Mutating a helical minibinder against a FeoA domain protein

The target was a FeoA domain protein from Nostocales, and the sequence used may represent just one domain of it. The binder was a 74-residue minibinder. Every structure and every effect on binding described here came from computation, and none was measured in an experiment.

Target sequence: MFTPFTIKGCSLELLKHGEQGIVAFCKIPDEKCRQELIAMGISVGTSITVKEKFPTFQIEVNNISFSIDKEIARVIYVRILDI

Starting design: SEEARRAAEKAGEFAEGFRVIFSLGAPEEEIRGLADRMIEFVEDQFSGEYREILIEFIRREAERYRELARRRAQ

Computed backbone of the complex, before any changes:
Amino acid sequence: MFTPFTIKGCSLELLKHGEQGIVAFCKIPDEKCRQELIAMGISVGTSITVKEKFPTFQIEVNNISFSIDKEIARVIYVRILDI
Amino acid sequence: SEEARRAAEKAGEFAEGFRVIFSLGAPEEEIRGLADRMIEFVEDQFSGEYREILIEFIRREAERYRELARRRAQ
């Protein structure tokens, strides 16, 4: 079966400005990280848009903007939405 | 040196990234796509010898995981 497509799975840190992804997996290292993700409403299936990467990593989740550490951006793995 | 430490930390993060995607069942094309994004990140964030060292590391890790993914699909 032939299916021309680009599979784009990566951590949130590797998304570009303006890109959107659907959370596929979170590699949660500790309870603090887990609570931060919960507070932002981030879980498998959540849509995340990268708003800015400099001077801080800024994302939008459910129309709410968050500034996150690179360490958090590294543990969230997404499937990139091709539009 | 600070740049060397940064590069070593990032290499570990890249290795983990390939491991995670592979463990989720990523096919060869997704592993290559991940490597391409990692290389773009390195081209943007590193310079000089550490840029080249990291790109070579990414290419080697990608090749290893692409081979593993190919075998898994057979």

The starting design lay against the target with its first two helices. On helix 1, binder K10 formed a salt bridge with target E13 and binder E13 formed one with target R74, an arrangement that also put each near a target residue of its own charge. Binder E16 paired with target K27. Further along, the contacts became nonpolar, with binder V20 against target F25 and Y77, binder I21 against target G9, and binder L24 against target F25.

On helix 2, binder E30 rested on target I7 and binder L34 on target C10. Binder R37 lay against target C10 and I80, hydrogen-bonded to the backbone of target L14 and formed a salt bridge with target E19. Binder E40 paired with target K16, and binder F41 covered target E13 and L14. All mutations were made in the binder, and each candidate was built from and compared with the best design up to that point, called the baseline.

With E13Q, in helix 1, computed binding went up. The binder's glutamate had formed a salt bridge with target R74, but it had also sat close to the negative charge of target E13. Glutamine, similar in size but neutral, still lay against R74 and made a hydrogen bond to it. Binder I21 also picked up a contact with target Y77. Relief from the repulsion seems to have been worth more than the salt bridge. E13Q was carried forward as the new baseline.

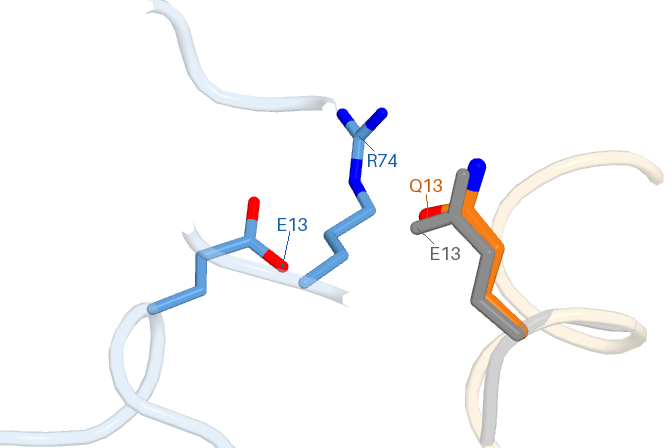
E13Q beside target E13 and R74, with the old side chain in gray, the new one in orange and target residues in blue. These views use one predicted model apiece and draw its polar contacts as dashes; the discussion ignores those that don't recur across predictions.

The next candidate combined I21V in helix 1 with E30R in helix 2, and by the model it was far less likely to bind. No reliable placement on the target emerged, so there were no new contacts to read. In the baseline, binder I21 had touched target G9 and Y77, while binder E30 had lain against target T6 and K8 and hydrogen-bonded to the K8 backbone. Valine shortened a nonpolar side chain, and arginine brought a positive charge toward a target lysine. Either could have done the damage, and neither was kept.

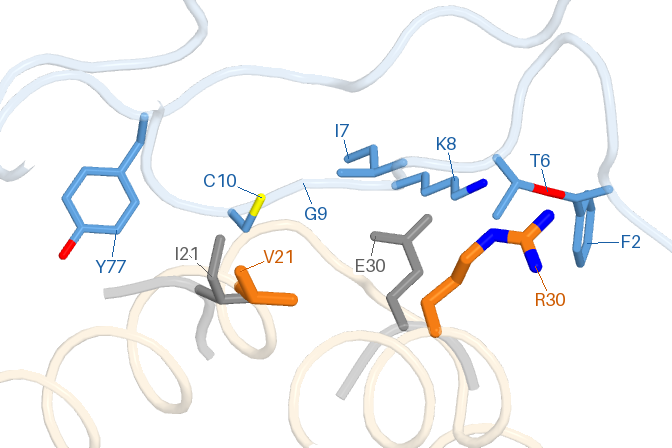
I21V and E30R, with target residues including T6, K8, G9 and Y77.

G33F, in helix 2, raised computed binding. Glycine, which has no side chain, had made no consistent contact with the target, whereas the phenylalanine ring lay against target K8, I80 and I83. Nearby, binder E30 gained a salt bridge with target R79, and binder R37 traded its contact with target I80 for one with target K16, despite their like charges. The likely benefit was that the ring covered a nonpolar patch formed by the isoleucines and the hydrocarbon part of the lysine. The baseline now carried E13Q and G33F.

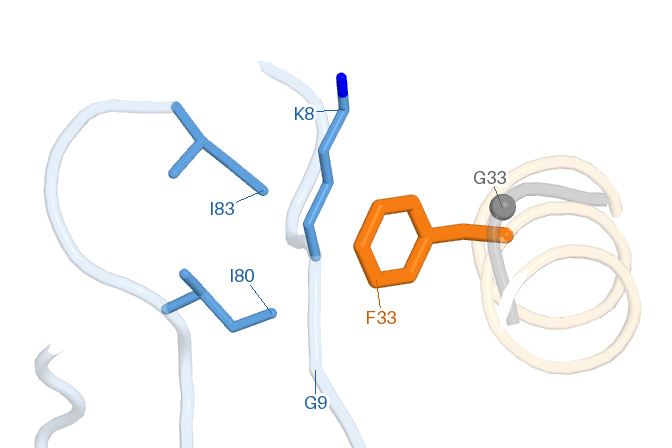
G33F among target K8, G9, I80 and I83.

Q13E restored the original helix 1 glutamate, and computed binding went down. Binder Q13 had rested against target R74. The glutamate kept that contact and recovered the salt bridge, but again sat near the negative charge of target E13. The preference for a neutral residue here therefore held with binder F33 in place, and Q13 stayed.

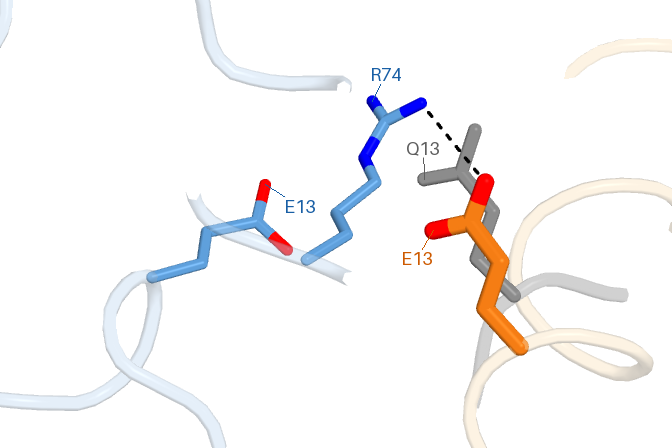
Q13E next to target E13 and R74.

F33I made the design much less likely to bind, by the model. Isoleucine still touched target K8 but did not reach target I80 or I83. Binder E30 exchanged its salt bridge with target R79 for a hydrogen bond to the target K8 backbone, and binder R37 moved away from target K16. Being hydrophobic was apparently not enough at this position, since a shorter side chain that branches close to the backbone could not span the same surface as the ring. F33 was retained.

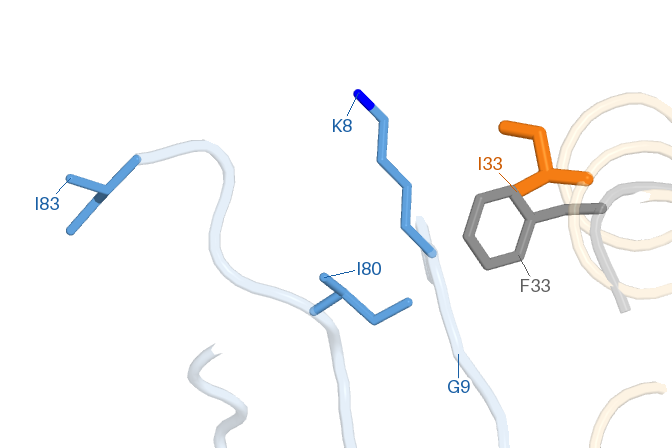
F33I with target K8, G9, I80 and I83.

For R37H, in helix 2, computed binding fell steeply. The model could not settle on a bound arrangement for this candidate. In the baseline, the arginine had hydrogen-bonded to the backbone of target L14, lain along target K16 and formed a salt bridge with target E19. Histidine is shorter and mostly uncharged at neutral pH, so it probably supplied neither the reach nor the charge for that site. The mutation was dropped.

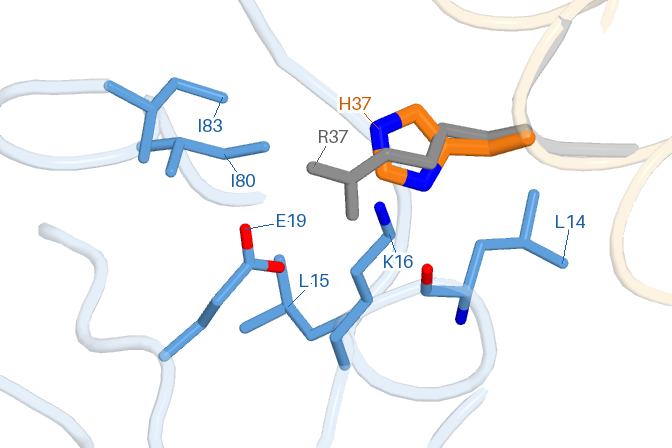
R37H laid onto the baseline's pose, near target L14, K16 and E19.

F33E sent computed binding far down. In place of the ring's contacts with target K8, I80 and I83, the glutamate only grazed K8 and formed no salt bridge with it. The surroundings shifted too: binder I21 met target G9, binder P27 met target T6, and binder E30 left target R79 for the K8 backbone. These did not compensate, plausibly because a carboxylate is a poor partner for isoleucines and left them uncovered. The baseline stood.

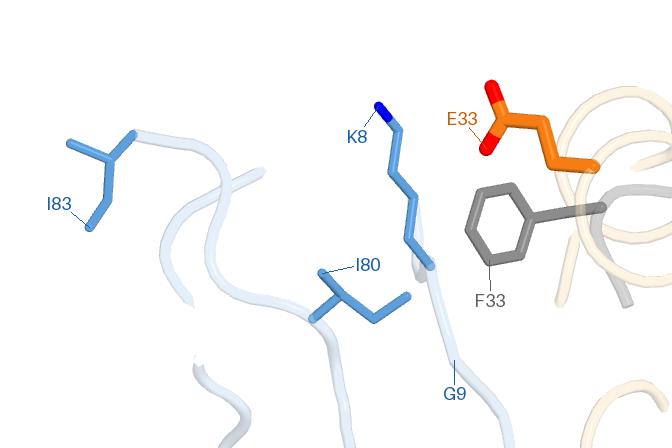
F33E alongside target K8, G9, I80 and I83.

The candidate carrying F33M was far less likely to bind, according to the model. Methionine kept no stable contact with the target where phenylalanine had covered K8, I80 and I83. Binder R37 moved from target K16 back to target I80, and binder E30 lost its salt bridge with target R79. Methionine is long and nonpolar, but it is also flexible, which suggested that the patch was better served by a broad, rigid face. F33 remained.

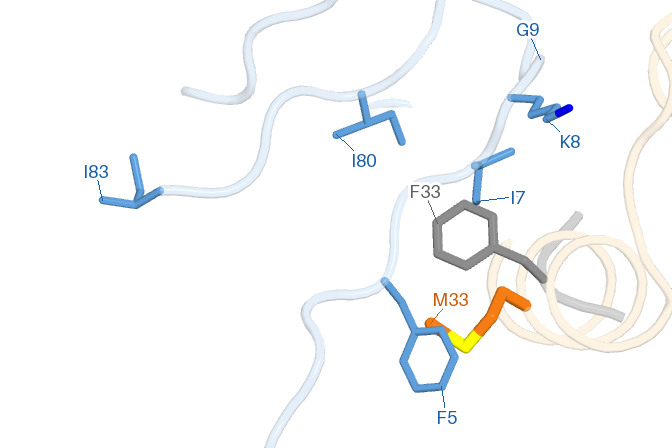
F33M and nearby target residues, including K8, G9, I80 and I83.

Q13E and M38E were introduced together, and computed binding dropped sharply. Binder E13 again paired with target R74 while sitting near target E13. In helix 2, binder position 38 only brushed target L14, whether as methionine or as glutamate, and binder R19 came close to the like charge of target K27. Because Q13E alone had cost less on the same baseline, M38E probably added to the loss. Its target contacts did not explain why, although a charge there might disturb the binder's own packing. Both mutations were discarded.

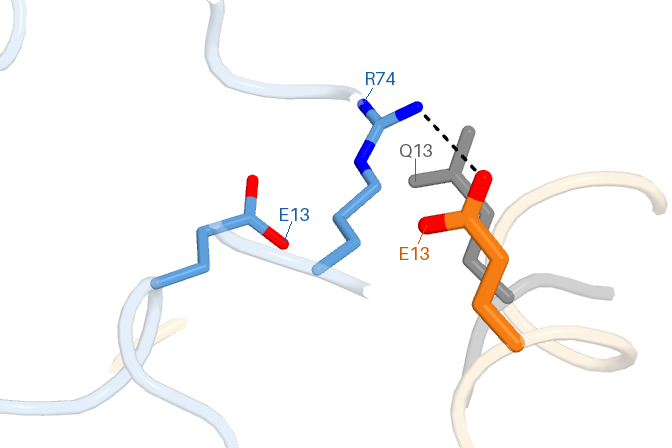
The Q13E mutation of this pair, with target E13 and R74.

K10N, in helix 1, lowered computed binding. The lysine had formed a salt bridge with target E13 while lying near the positive charge of target R74. Asparagine did neither and made only a glancing contact with R74. Binder E9 gained a salt bridge with target R74, and binder E30 lost its own with target R79. Unlike at binder position 13, removing the charge did not pay, so here the attraction appeared to outweigh the neighbouring repulsion. K10 was kept.

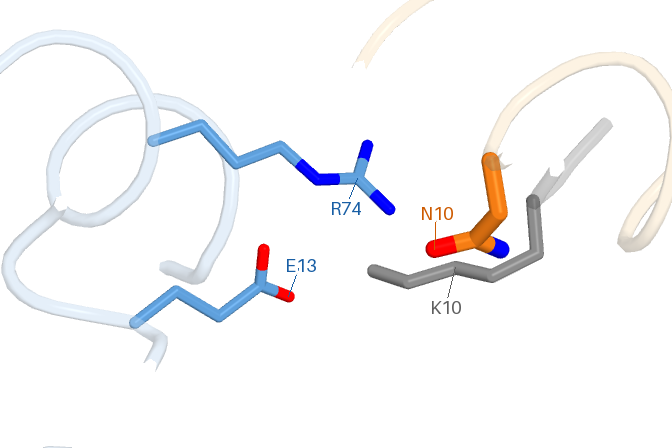
K10N facing target E13 and R74.

By the model, F33L left the design less likely to bind. Leucine held on to target K8 but lost target I80 and I83, while binder R37 shifted from target K16 onto target C10 and I80. The loss was smaller than with isoleucine or methionine. Leucine and isoleucine touched the same target residue, so their own contacts did not account for that difference. Neither matched the coverage of the ring, and the baseline was unchanged.

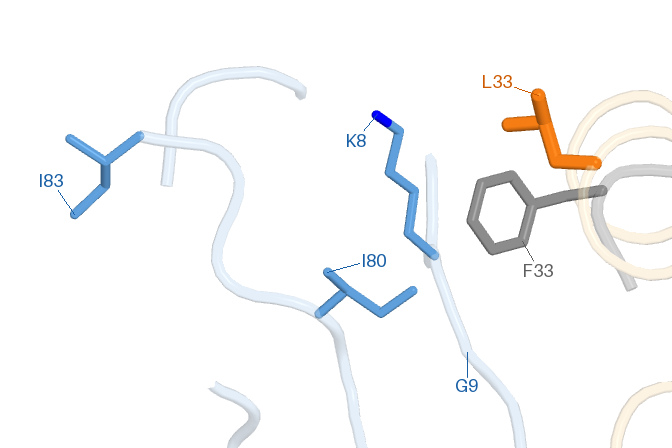
F33L in the vicinity of target K8, G9, I80 and I83.

With E16M, in helix 1, computed binding went down. The glutamate had formed a salt bridge with target K27, and methionine simply lay against that lysine. A nonpolar side chain can touch the stem of a lysine but cannot pair with its charged tip, which probably made this the weaker interaction. E16 stayed.

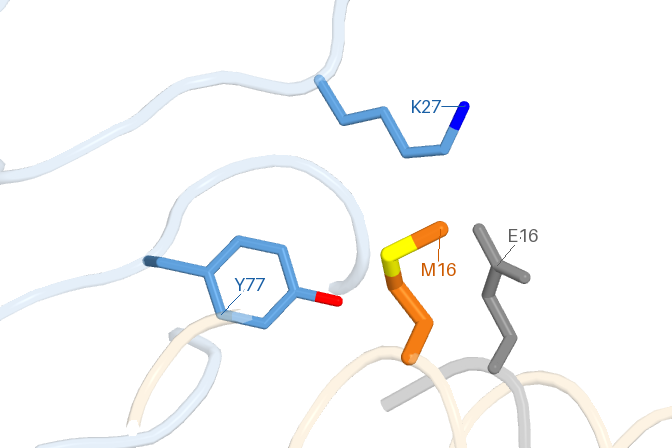
E16M beside target K27 and Y77.

R37Q produced a large drop in computed binding. As with histidine, no dependable complex was predicted. Glutamine can donate hydrogen bonds, but it is shorter than arginine and has no charge to offer target E19. It would also have removed the repulsion with target K16, so that repulsion seemed minor beside the arginine's salt bridge and its hydrogen bond to the target L14 backbone. R37 was retained.

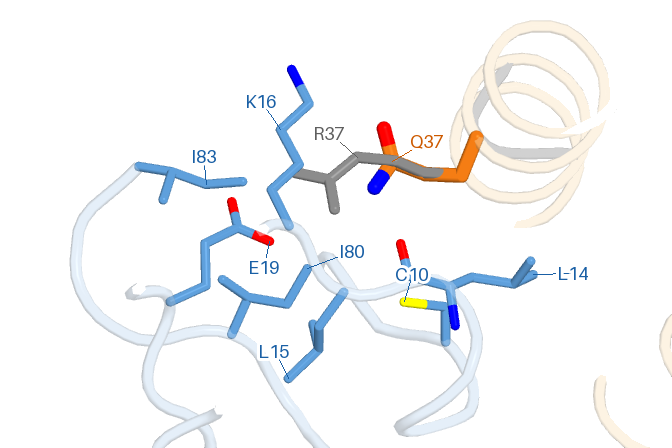
R37Q superimposed on the baseline's pose, with target residues including L14, K16 and E19.

The K10I candidate was much less likely to bind, by the model. It could not be placed on the target with any certainty. Like asparagine, isoleucine could not replace the lysine's salt bridge with target E13. It also put a branched, nonpolar group beside the charges of target E13 and R74, which may be why it fared worse than the polar asparagine. The baseline kept its lysine.

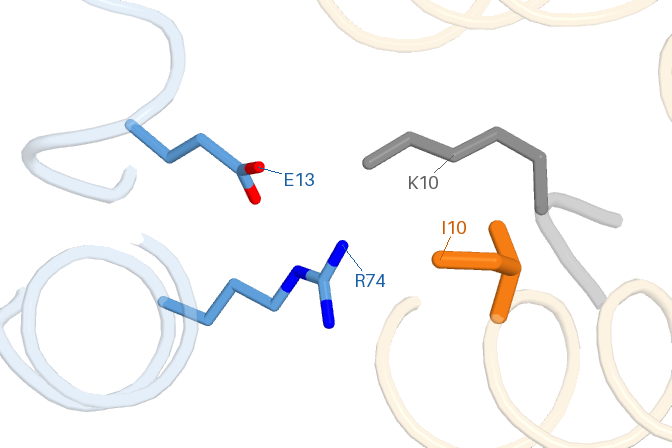
K10I with target E13 and R74.

Computed binding went far down with F33Q. Glutamine made no lasting contact with the target, so the ring's packing against target K8, I80 and I83 was gone. As with the other replacements for F33, binder E30 lost target R79 and binder R37 left target K16. A neutral polar side chain thus fared about as poorly as glutamate had, which pointed to the missing ring more than to charge. F33 stayed.

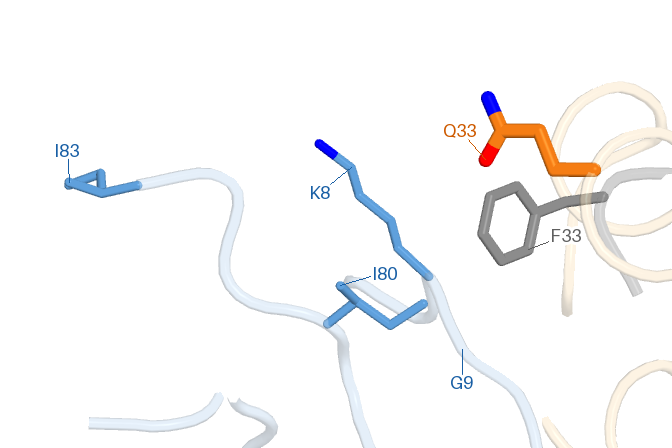
F33Q near target K8, G9, I80 and I83.

P27N, in the loop between helices 1 and 2, made the design more likely to bind, by the model. Neither proline nor asparagine made a persistent contact with the target, and the only change elsewhere was the loss of the salt bridge between binder E30 and target R79. The contacts did not explain the gain. Asparagine allows more backbone freedom than proline and may have let the helices settle differently. The result also suggested that the R79 salt bridge was dispensable. P27N joined E13Q and G33F in the baseline.

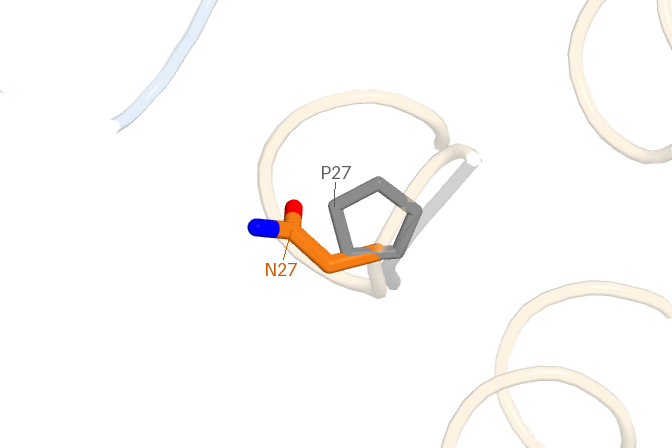
P27N in the binder's loop, with no target residue near enough to be drawn.

F41I, in helix 2, cut computed binding by a wide margin. The phenylalanine had covered target E13 and L14, whereas isoleucine reached only L14. Binder I21 also lost its contact with target Y77. Much as at binder position 33, a smaller branched side chain seemed unable to cover the surface that an aromatic ring had spanned. F41 was kept.

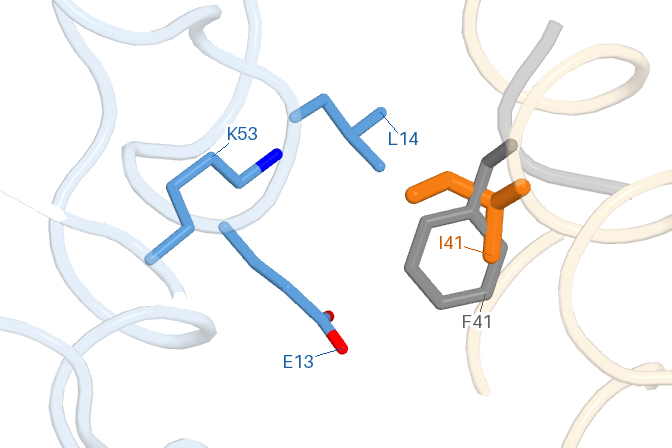
F41I with target E13, L14 and K53.

G17T in helix 1 and R37K in helix 2 came as a pair and left computed binding about the same. Threonine rested against target Y77, which glycine had scarcely reached. Lysine kept the salt bridge with target E19 but gave up the arginine's hydrogen bond to the target L14 backbone and its packing against target L14 and K16. Binder E30 gained a contact with target K8. Set against histidine and glutamine, this suggested that a long, positive side chain was the main need at binder position 37. However, a gain from threonine could have hidden a loss from lysine. Neither mutation was carried forward.

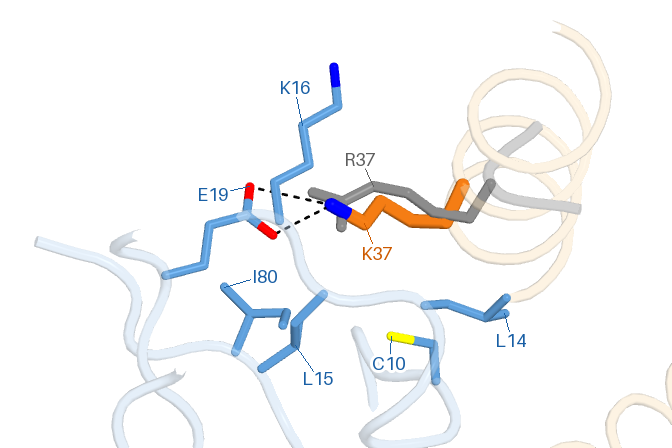
The R37K mutation of this pair, among target residues including L14, K16 and E19.

With R19E and I21L together in helix 1, computed binding went up. Binder I21 had touched only target Y77 in this baseline, and leucine reached both Y77 and target G9. Binder position 19 had no regular contact with the target as either arginine or glutamate. Elsewhere, binder E16 lost its salt bridge with target K27, and binder F33 lost a contact with target G9. Leucine may have fitted the surface better, and the charge reversal may have suited the neighbourhood of target K27, but neither mutation was tested alone. Both entered the baseline.

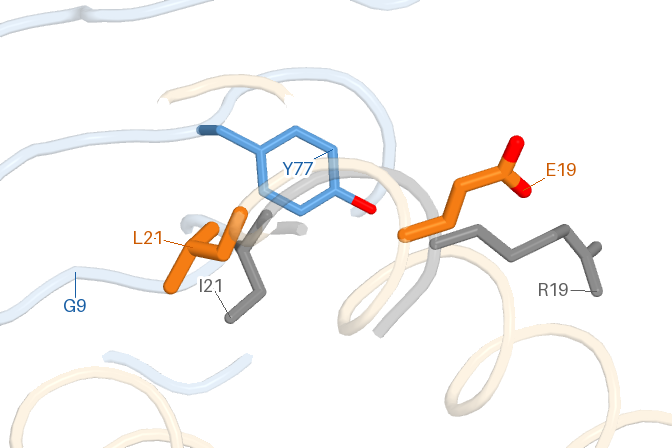
I21L and R19E, with target G9 and Y77.

That candidate was the best design overall, carrying E13Q, R19E, I21L, P27N and G33F. By the model it was far more likely to bind than the starting design, and its interface was predicted with confidence.

Final design: SEEARRAAEKAGQFAEGFEVLFSLGANEEEIRFLADRMIEFVEDQFSGEYREILIEFIRREAERYRELARRRAQ

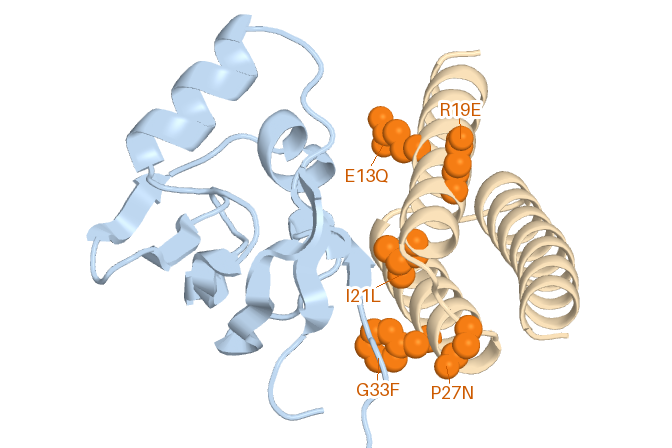
The whole final complex, with the target in pale blue, the binder in pale orange and the side chains that differ from the start as orange spheres.

On helix 2, the predictions favored aromatic rings on either side of a long, positive side chain. Binder F33 covered target K8, I80 and I83, and binder F41 covered target E13 and L14. Between them, binder R37 paired with target E19 and hydrogen-bonded to the target L14 backbone. Lysine was tolerated there, although it was tried only alongside G17T.

On helix 1, they favored a positive K10 to pair with target E13, a neutral, hydrogen-bonding Q13 against target R74, and glutamate over methionine at position 16 beside target K27, even though the final design kept that contact without the salt bridge. Nonpolar binder residues V20, L21 and L24 covered the surface formed by target G9, F25 and Y77. Of these, V20 and L24 were never varied, and L21 was favored only jointly with binder E19. Away from the contact surface, asparagine was preferred to proline at binder loop position 27.

The predictions argued against aliphatic or polar substitutes for the ring at binder position 33, isoleucine at 41, loss of the positive charge at 10 or 37, and the combination of I21V with E30R. They also disfavored glutamate at binder position 13, and probably at 38. Where target E13 and R74 placed opposite charges side by side, the favored arrangement was a lysine for the acid and a neutral amide for the arginine.